# A nanobody against an HMA domain-containing protein from Flavobacteriaceae

An isoleucine in a loop of the target, an HMA domain-containing protein from Flavobacteriaceae, is the landmark of this site. CDR1, CDR3 and the framework of the starting nanobody all meet there, with a target helix on one side and strands nearby. The structures and binding changes described here all come from computation, and none has been measured.

Target sequence: MEQLQTITFGVQGNCGMCKSTIEKSVNSVNGVSNSVWESEKKEIEISFNASKTNETAIHNAIAASGYRTDIVPENEEAYKNLPGCCKYTK

Starting nanobody: EVQLVESGGGLVQAGGSLRLSCAASGFTSSIYITTWYRQAPGKEREWVAAIDSNGSPIYADSVKGRFTISRDNSKNTVYLQMNSLKPEDTAVYYCNVAILDESGRYKYYWGQGTQVTVSS

Predicted starting complex, target first:
């Protein structure tokens, strides 16, 4: 009983290190099968099972790693702990 | 035609409560996420709380424990219950909804805002 969805939304970030962290945080959410963050567009495309997870859990996971989404601002402490090259303009 | 109507703002004494409503109409797609923002004069717009289509909420730290976001799917309405109000909660409160377009991207709609004033 899978309810597979694919969504795309904005996530701030600068570089390949940001890509790795953002994708790892999203892929760690139970029910996410794949995620790809594009640095040029500053967007993430996520495939997930809606019966296992939900949209706010995904946004919150990204925000908790220090990266701002279109909906949820970054966790400030996590942002401060990002490497310098990952500190996007707020 | 998509419309968002905010209501429930007003003047209240510190320590008081207000309940804001965001009523949505004209949507042919399910509302994906509803978000409350607020903006005080001379300040940037601040995220307050969000609730997804499953009713799962998230809150800004500054309001956690005092505000509760909820939804009534039968009325296509999202509520923000604001308790223990402080003068620093004074702002125009805006409702924002996100729906998915045909490509799976967010399309955003904003209300016009409702004023909340908390007197000391």
């Amino acid at each position: 009983m899978e309810q597979l969805q694919t969504i795309t939304f904005g996530v701030q970030g600068n570089c390949g290190m940001c890509k790795s962290t953002i994708e790892k945080s999203v892929n760690s959410v139970n029910g996410v099968s794949n995620s790809v963050w594009e640095s040029e567009k500053k967007e993430i495309e996520i495939s997930f099972n809606a019966s296992k997870t939900n949209e706010t859990a995904i946004h919150n996971a990204i925000a908790a790693s220090g990266y701002r989404t279109d909906i949820v601002p970054e966790n400030e402490e996590a942002y401060k702990n990002l490497p310098g090259c990952c500190k996007y303009t707020k | 035609e998509v419309q968002l109507v905010e209501s429930g703002g007003g003047l209240v004494q510190a320590g008081g409560s207000l309940r804001l409503s965001c009523a949505a109409s004209g949507f042919t797609s399910s509302i994906y996420i509803t978000t409350w923002y607020r903006q005080a004069p001379g300040k940037e717009r601040e995220w307050v709380a969000a609730i997804d289509s499953n009713g799962s909420p998230i809150y800004a730290d500054s309001v956690k424990g005092r505000f509760t976001i909820s939804r009534d799917n039968s009325k296509n309405t999202v509520y923000l219950q604001m308790n223990s109000l402080k003068p620093e909660d004074t702002a125009v409160y805006y409702c924002n909804v996100a729906i998915l377009d045909e490509s799976g991207r967010y399309k955003y709609y904003w209300g016009q805002g409702t004023q909340v004033t908390v007197s000391s």

Numbering runs sequentially along each chain and follows no antibody scheme. Each mutant is made from the best design so far and compared with it.

At the start, the binder's Y32 and I33 in CDR1 lie against target E55, and CDR2 meets target N54 and T56 where the helix begins. CDR3 runs along target I7, T8 and F9, with its Y106 and Y108 reaching the landmark, target I71. Framework W47 covers target V72 and P73.

## CDR1 and CDR2 at the target helix

D52->L, in CDR2, is predicted to weaken binding. The binder's aspartate rests on target N54 and T56 and hydrogen-bonds to both the side chain and the backbone of T56. Leucine removes a negative charge close to target E55, but it cannot make those bonds, and the mutant has no reliable modelled pose. The hydrogen bonds seem to be worth more than relief from the repulsion. D52 stays.

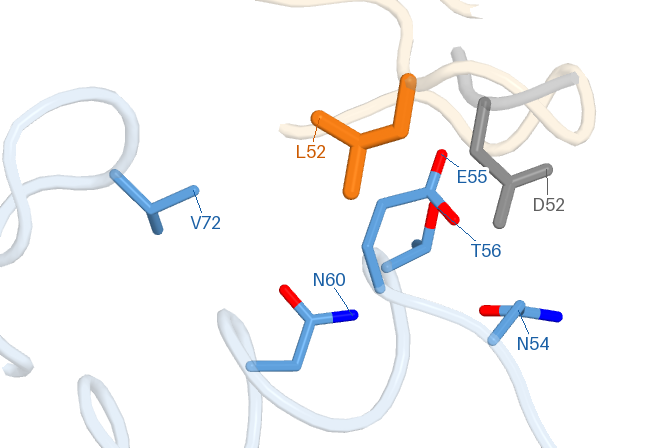
D52->L near target N54, E55 and T56, with the old side chain gray, the new one orange and target residues blue. The close-ups each come from a single predicted structure, whose polar contacts are dashed; the text follows the consensus of the predictions, so the two can differ.

For the neighbouring edit, S53->L, the predicted effect is strongly negative. The binder's serine only grazes target E55, and with leucine the complex cannot be placed with confidence. So light a contact does not explain the loss, though the larger side chain may disturb the CDR2 turn. Serine is kept.

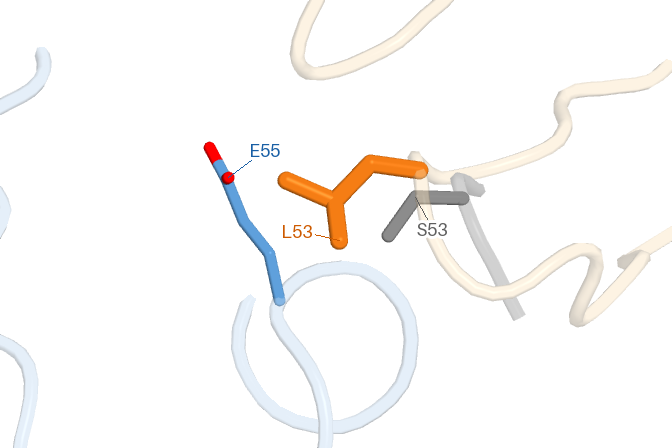
S53->L beside target E55.

Y32->H, in CDR1, is predicted to strengthen binding greatly. Tyrosine only packs against target E55, whereas histidine both packs and hydrogen-bonds to it. A compact ring with a donor nitrogen plausibly suits this carboxylate. The binder's D52 also gains a hydrogen bond to the E55 backbone, and its S56 gains one to target N54, while its W47 loses the bond to the backbone of target I71. This mutant becomes the best design so far.

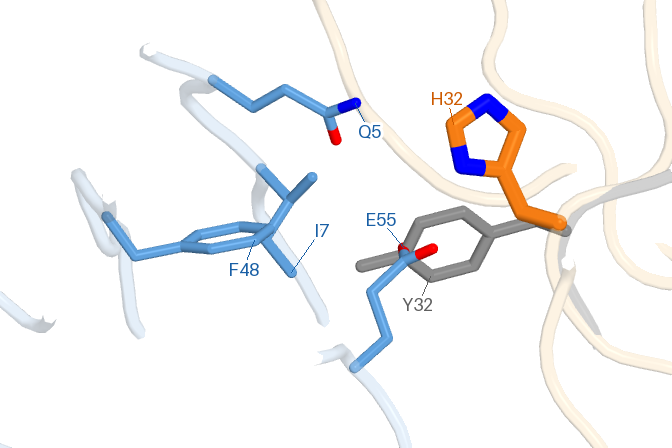
Y32->H with target Q5, I7, F48 and E55.

The CDR2 pair S56->K/I58->L has a positive predicted effect. Lysine gives up serine's hydrogen bond to target N54 and lies against that residue instead, keeping the backbone bond to target T56. Leucine touches target N60 and V72 as isoleucine does, but loses the T56 contact in this model.

Elsewhere on the binder, T35 now meets target I71, Y37 hydrogen-bonds to the I71 backbone, and Y106 forms a backbone bond with target T8. The gain may come from this closer overall seating, and it cannot be assigned to either edit alone. Both are carried forward.

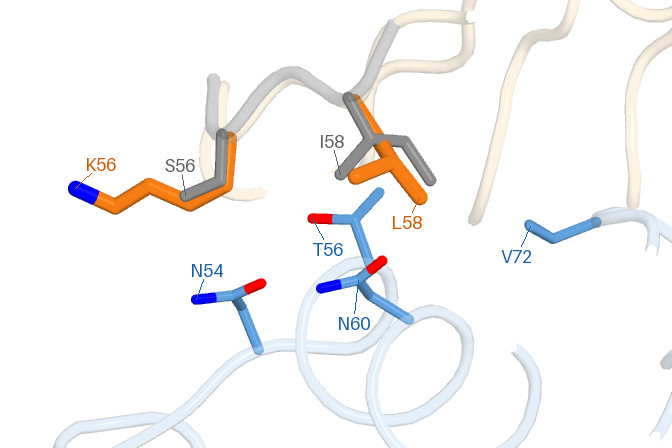
S56->K/I58->L with target N54, T56, N60 and V72.

## Between the target strands and the helix

L100->G, in CDR3, is predicted to strengthen binding. Leucine packs against target I7, and glycine makes no lasting contact. However, the binder's Y106 now reaches I7, and its I33 reaches target H59. Removing the side chain may give the loop room or flexibility to settle, so a hydrophobic contact is not always worth preserving. G100 joins the best design so far.

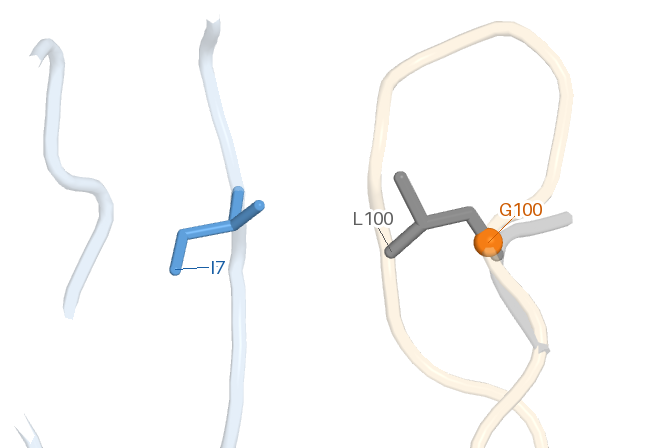
L100->G beside target I7.

Back in CDR1, H32->S is predicted to weaken binding. Serine hardly reaches target E55, losing both the packing and the hydrogen bond of histidine. Tyrosine offers packing alone and serine almost nothing, which suggests that the position needs reach as well as a well-placed donor. Histidine remains.

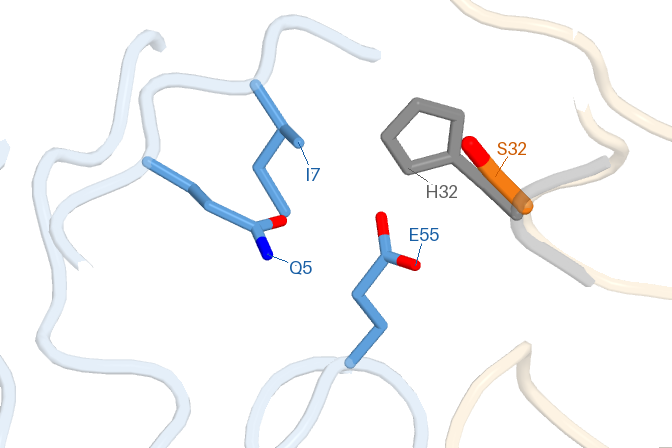
H32->S with target Q5, I7 and E55.

The predicted effect of R105->S, in CDR3, is large and negative. Arginine lies across target T8 and forms a salt bridge with target E43, despite the like charge of target K41 nearby. Serine has neither the length nor the charge for that role, and the mutant's pose is uncertain. The bridge and packing probably outweigh the repulsion, and R105 is retained.

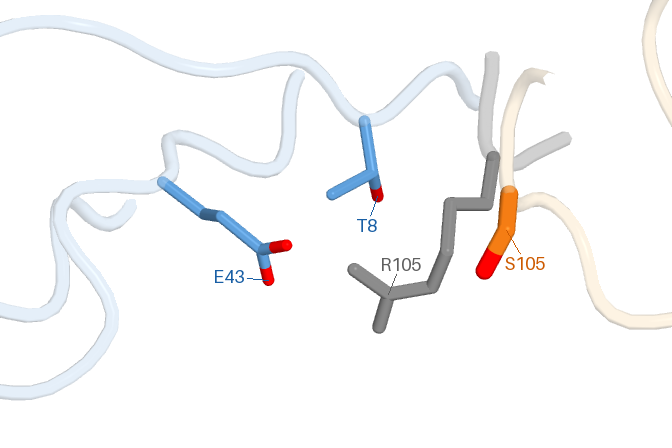
R105->S, laid onto the earlier design's pose, with target T8 and E43.

I51->V, in CDR2, leaves predicted binding essentially unchanged. Either side chain only brushes target T56, so trimming one carbon changes little at the interface. The design keeps isoleucine.

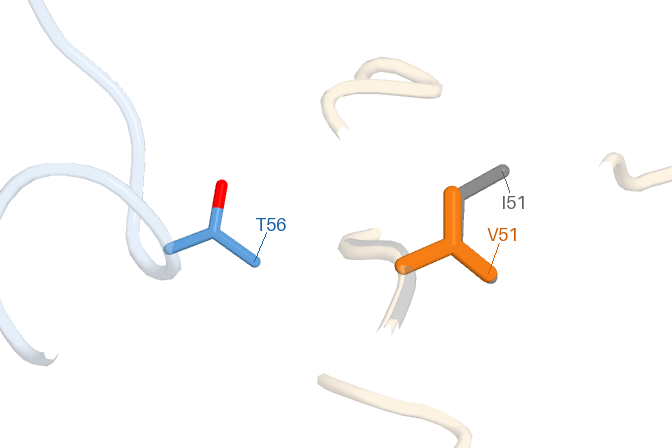
I51->V near target T56.

Y106->F, in CDR3, has a negative predicted effect. Phenylalanine preserves the packing on target I7, F9 and I71 and the backbone bond with target T8. It lacks the hydroxyl through which tyrosine, in the best design so far, hydrogen-bonds to target E55. The binder's N54 also loses touch with the target's N54. The hydroxyl appears to matter because it links a hydrophobic patch to the helix, and tyrosine stays.

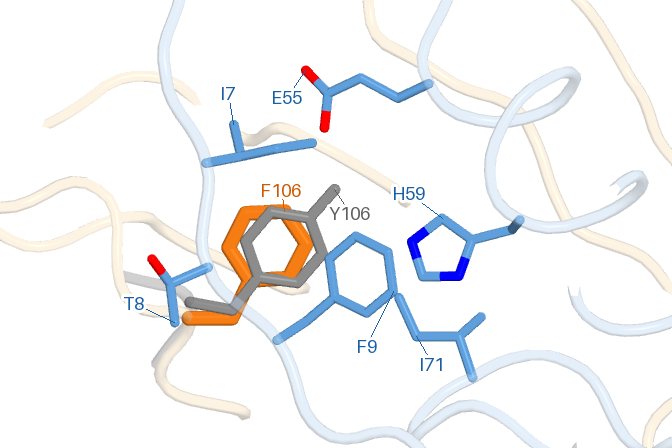
Y106->F among target I7, T8, F9, E55, H59 and I71.

## The flanks of CDR2 and CDR3

L58->E/Y106->F is predicted to weaken binding sharply. In the best design so far, the binder's L58 rests on target T56 and N60, and its Y106 on target I7, F9 and I71. The mutant docks differently, with E58 against target M17 and C85, and F106 against target T21, K24 and S65. Y106->F alone costs less and keeps the site, so a charge in place of leucine probably adds to the damage, at least in this combination. Neither edit is kept.

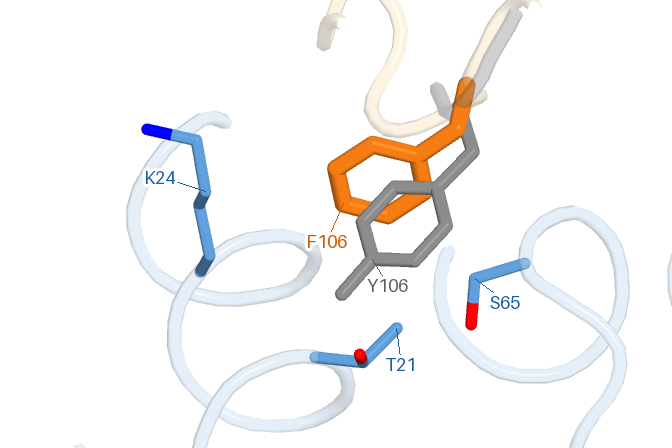
Y106->F with target T21, K24 and S65, the old binder laid onto the new pose.

For A98->M/S103->A, both in CDR3, the predicted effect is strongly negative. The binder's A98 only skims target I71, and its S103 only skims target T6. This mutant also takes a different pose, with M98 on target T21 and P83, and A103 faintly touching target S28 and A61. Methionine may be too large for the space beside I71, but the original contacts are too slight to explain the result and neither edit is tested alone. Both are dropped.

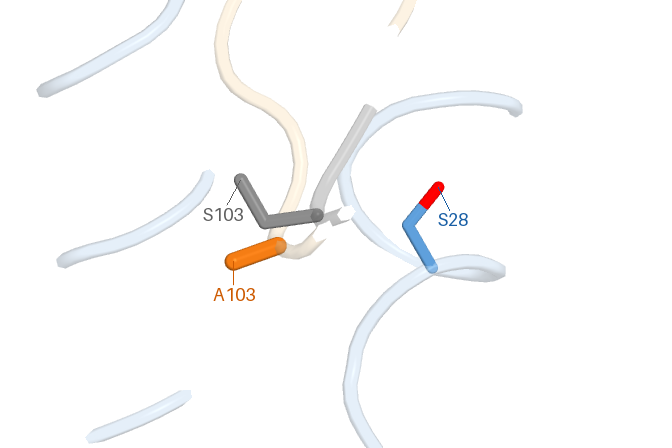
S103->A near target S28, the old binder laid onto the new pose.

K56->A, in CDR2, makes no appreciable difference to predicted binding. Alanine still touches target N54 and keeps the backbone hydrogen bond to target T56. Lysine's length and positive charge therefore seem dispensable, with the main chain doing the useful work. With no gain from the swap, K56 stays.

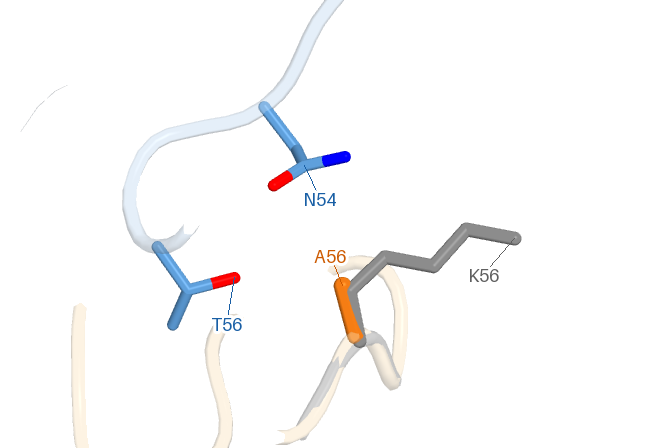
K56->A with target N54 and T56.

## The I71 loop and the surfaces around it

Y108->N, in CDR3, is predicted to weaken binding greatly. Tyrosine packs against target D70 and I71 and hydrogen-bonds to D70. Asparagine can form hydrogen bonds too, but it is shorter and has no ring to cover the loop, and no dependable pose emerges. Polarity alone appears insufficient here, so Y108 remains.

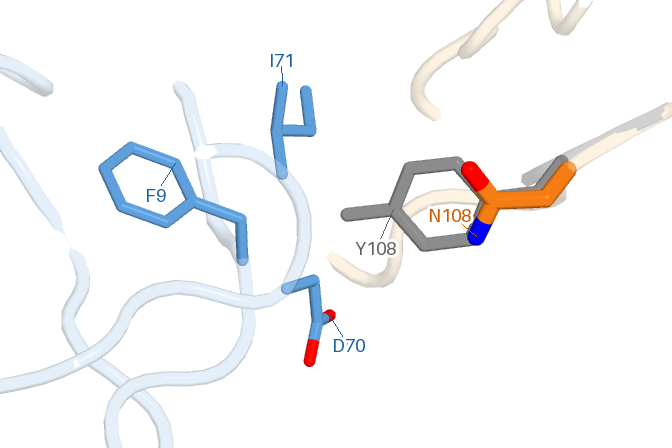
Y108->N, laid onto the earlier design's pose, with target F9, D70 and I71.

The predicted effect of D52->E, in CDR2, is severely negative. The binder's aspartate now hydrogen-bonds to the backbone of target E55 and T56 and to the T56 side chain, while resting on target N54 and T56. Glutamate keeps the charge and adds one methylene, yet leaves the pose unresolved.

Together with the leucine result, this suggests a need for a carboxylate at just aspartate's reach. Short acceptors commonly cap the exposed backbone NH groups at the start of a helix, and the binder's D52 may be doing that for the target. It is kept.

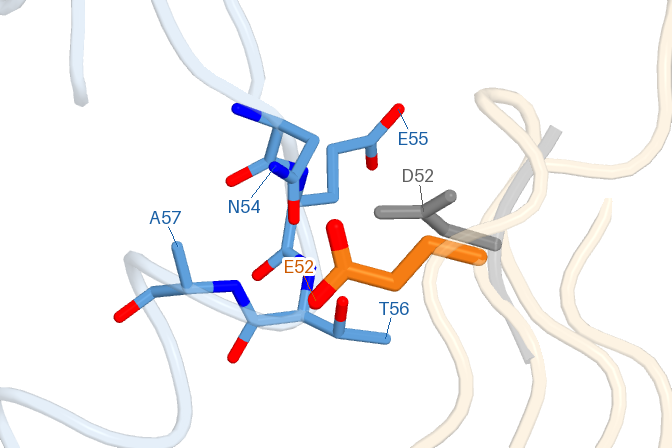
D52->E, laid onto the earlier design's pose, with target N54, E55, T56 and A57.

G104->F, in CDR3, is predicted to weaken binding. Phenylalanine keeps glycine's backbone bond with target T8 and adds packing on target T6, but the binder's Y106 loses contact with target I7. The added ring may shift the loop enough to loosen a more valuable contact. Glycine is retained.

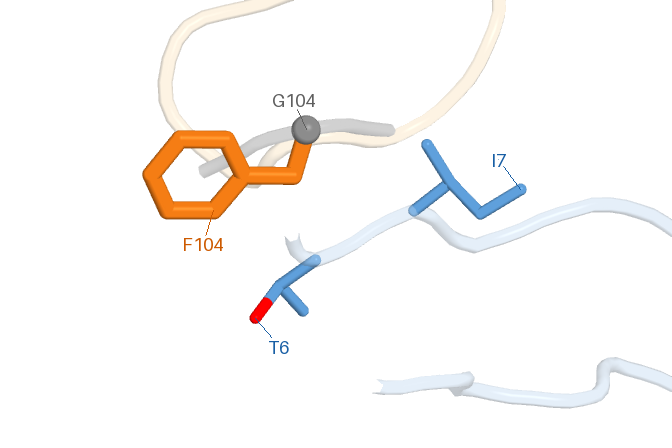
G104->F beside target T6 and I7.

I33->W/K56->D, spanning CDR1 and CDR2, has a large negative predicted effect. Tryptophan keeps isoleucine's contacts with target E55, H59 and I71 and adds target T56. Aspartate loses lysine's contact with target N54 and the backbone bond to T56.

The binder's T35 and Y37 also part from target I71, while its W47 regains a bond to the I71 backbone and leaves target V72. The bulky ring could be pushing the binder out of position, or the new acid could be disfavored near the binder's D52 and target E55. This mutant cannot separate the two, and neither edit is adopted.

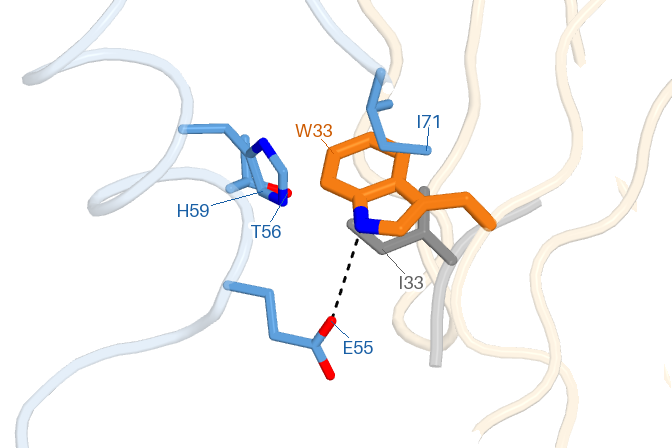
I33->W with target E55, T56, H59 and I71.

S53->G/Y106->F, in CDR2 and CDR3, is predicted to weaken binding substantially. Glycine loses serine's faint contact with target E55. Phenylalanine again keeps the ring packing and backbone bond but loses the hydrogen bond to E55. The binder's N54 leaves the target's N54, and the binder's L58 trades target T56 for V72.

The loss exceeds that of Y106->F alone, which implicates glycine in this setting. Since leucine at binder position 53 is also unfavorable, serine may help hold the CDR2 turn in shape, although the contacts do not show this. Both edits are set aside.

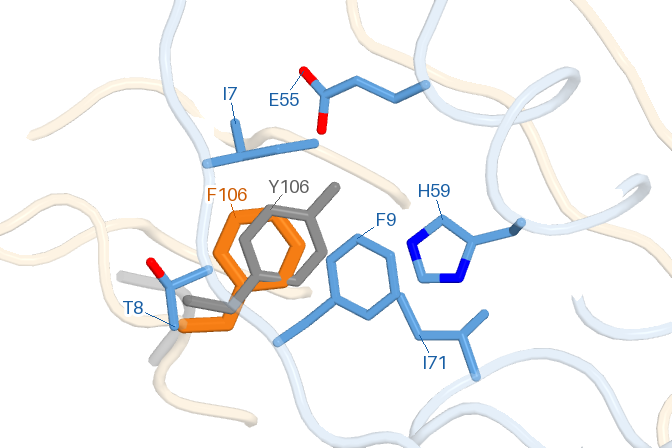
Y106->F with target I7, T8, F9, E55, H59 and I71.

## The whole interface

The best design overall carries Y32->H/S56->K/I58->L/L100->G. It is predicted to bind much more strongly than the starting nanobody, and its interface is modelled with confidence.

Final nanobody: EVQLVESGGGLVQAGGSLRLSCAASGFTSSIHITTWYRQAPGKEREWVAAIDSNGKPLYADSVKGRFTISRDNSKNTVYLQMNSLKPEDTAVYYCNVAIGDESGRYKYYWGQGTQVTVSS

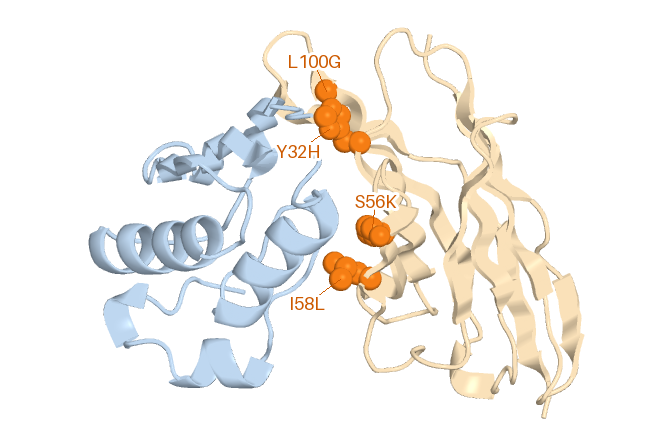
The final complex, with the target pale blue, the binder pale orange and the side chains that differ from the start as orange spheres.

## What this target wants

At the target helix, the predictions favor precisely placed hydrogen-bonding groups. Binder position 52 prefers aspartate to leucine or glutamate for engaging target E55 and T56. The E55 side chain is best served by histidine at binder position 32 and the tyrosine hydroxyl at 106.

Across target I7, F9, D70 and I71, they favor tyrosines at binder positions 106 and 108, which combine ring packing with hydrogen bonds, with the binder's I33, T35, Y37 and W47 surrounding the I71 loop. Along the strands, they favor arginine at binder position 105 opposite target E43, and glycines at 100 and 104, which appear to let CDR3 lie close.

Binder position 51 tolerates valine and 56 tolerates alanine, but S53 is best left alone despite its faint contact. The predictions argue against bulk at binder positions 53, 100 and 104, and against shortening 32, 105 or 108. Acids at 56 or 58 and larger residues at 33 or 98 also deserve caution, though each is seen only alongside another edit.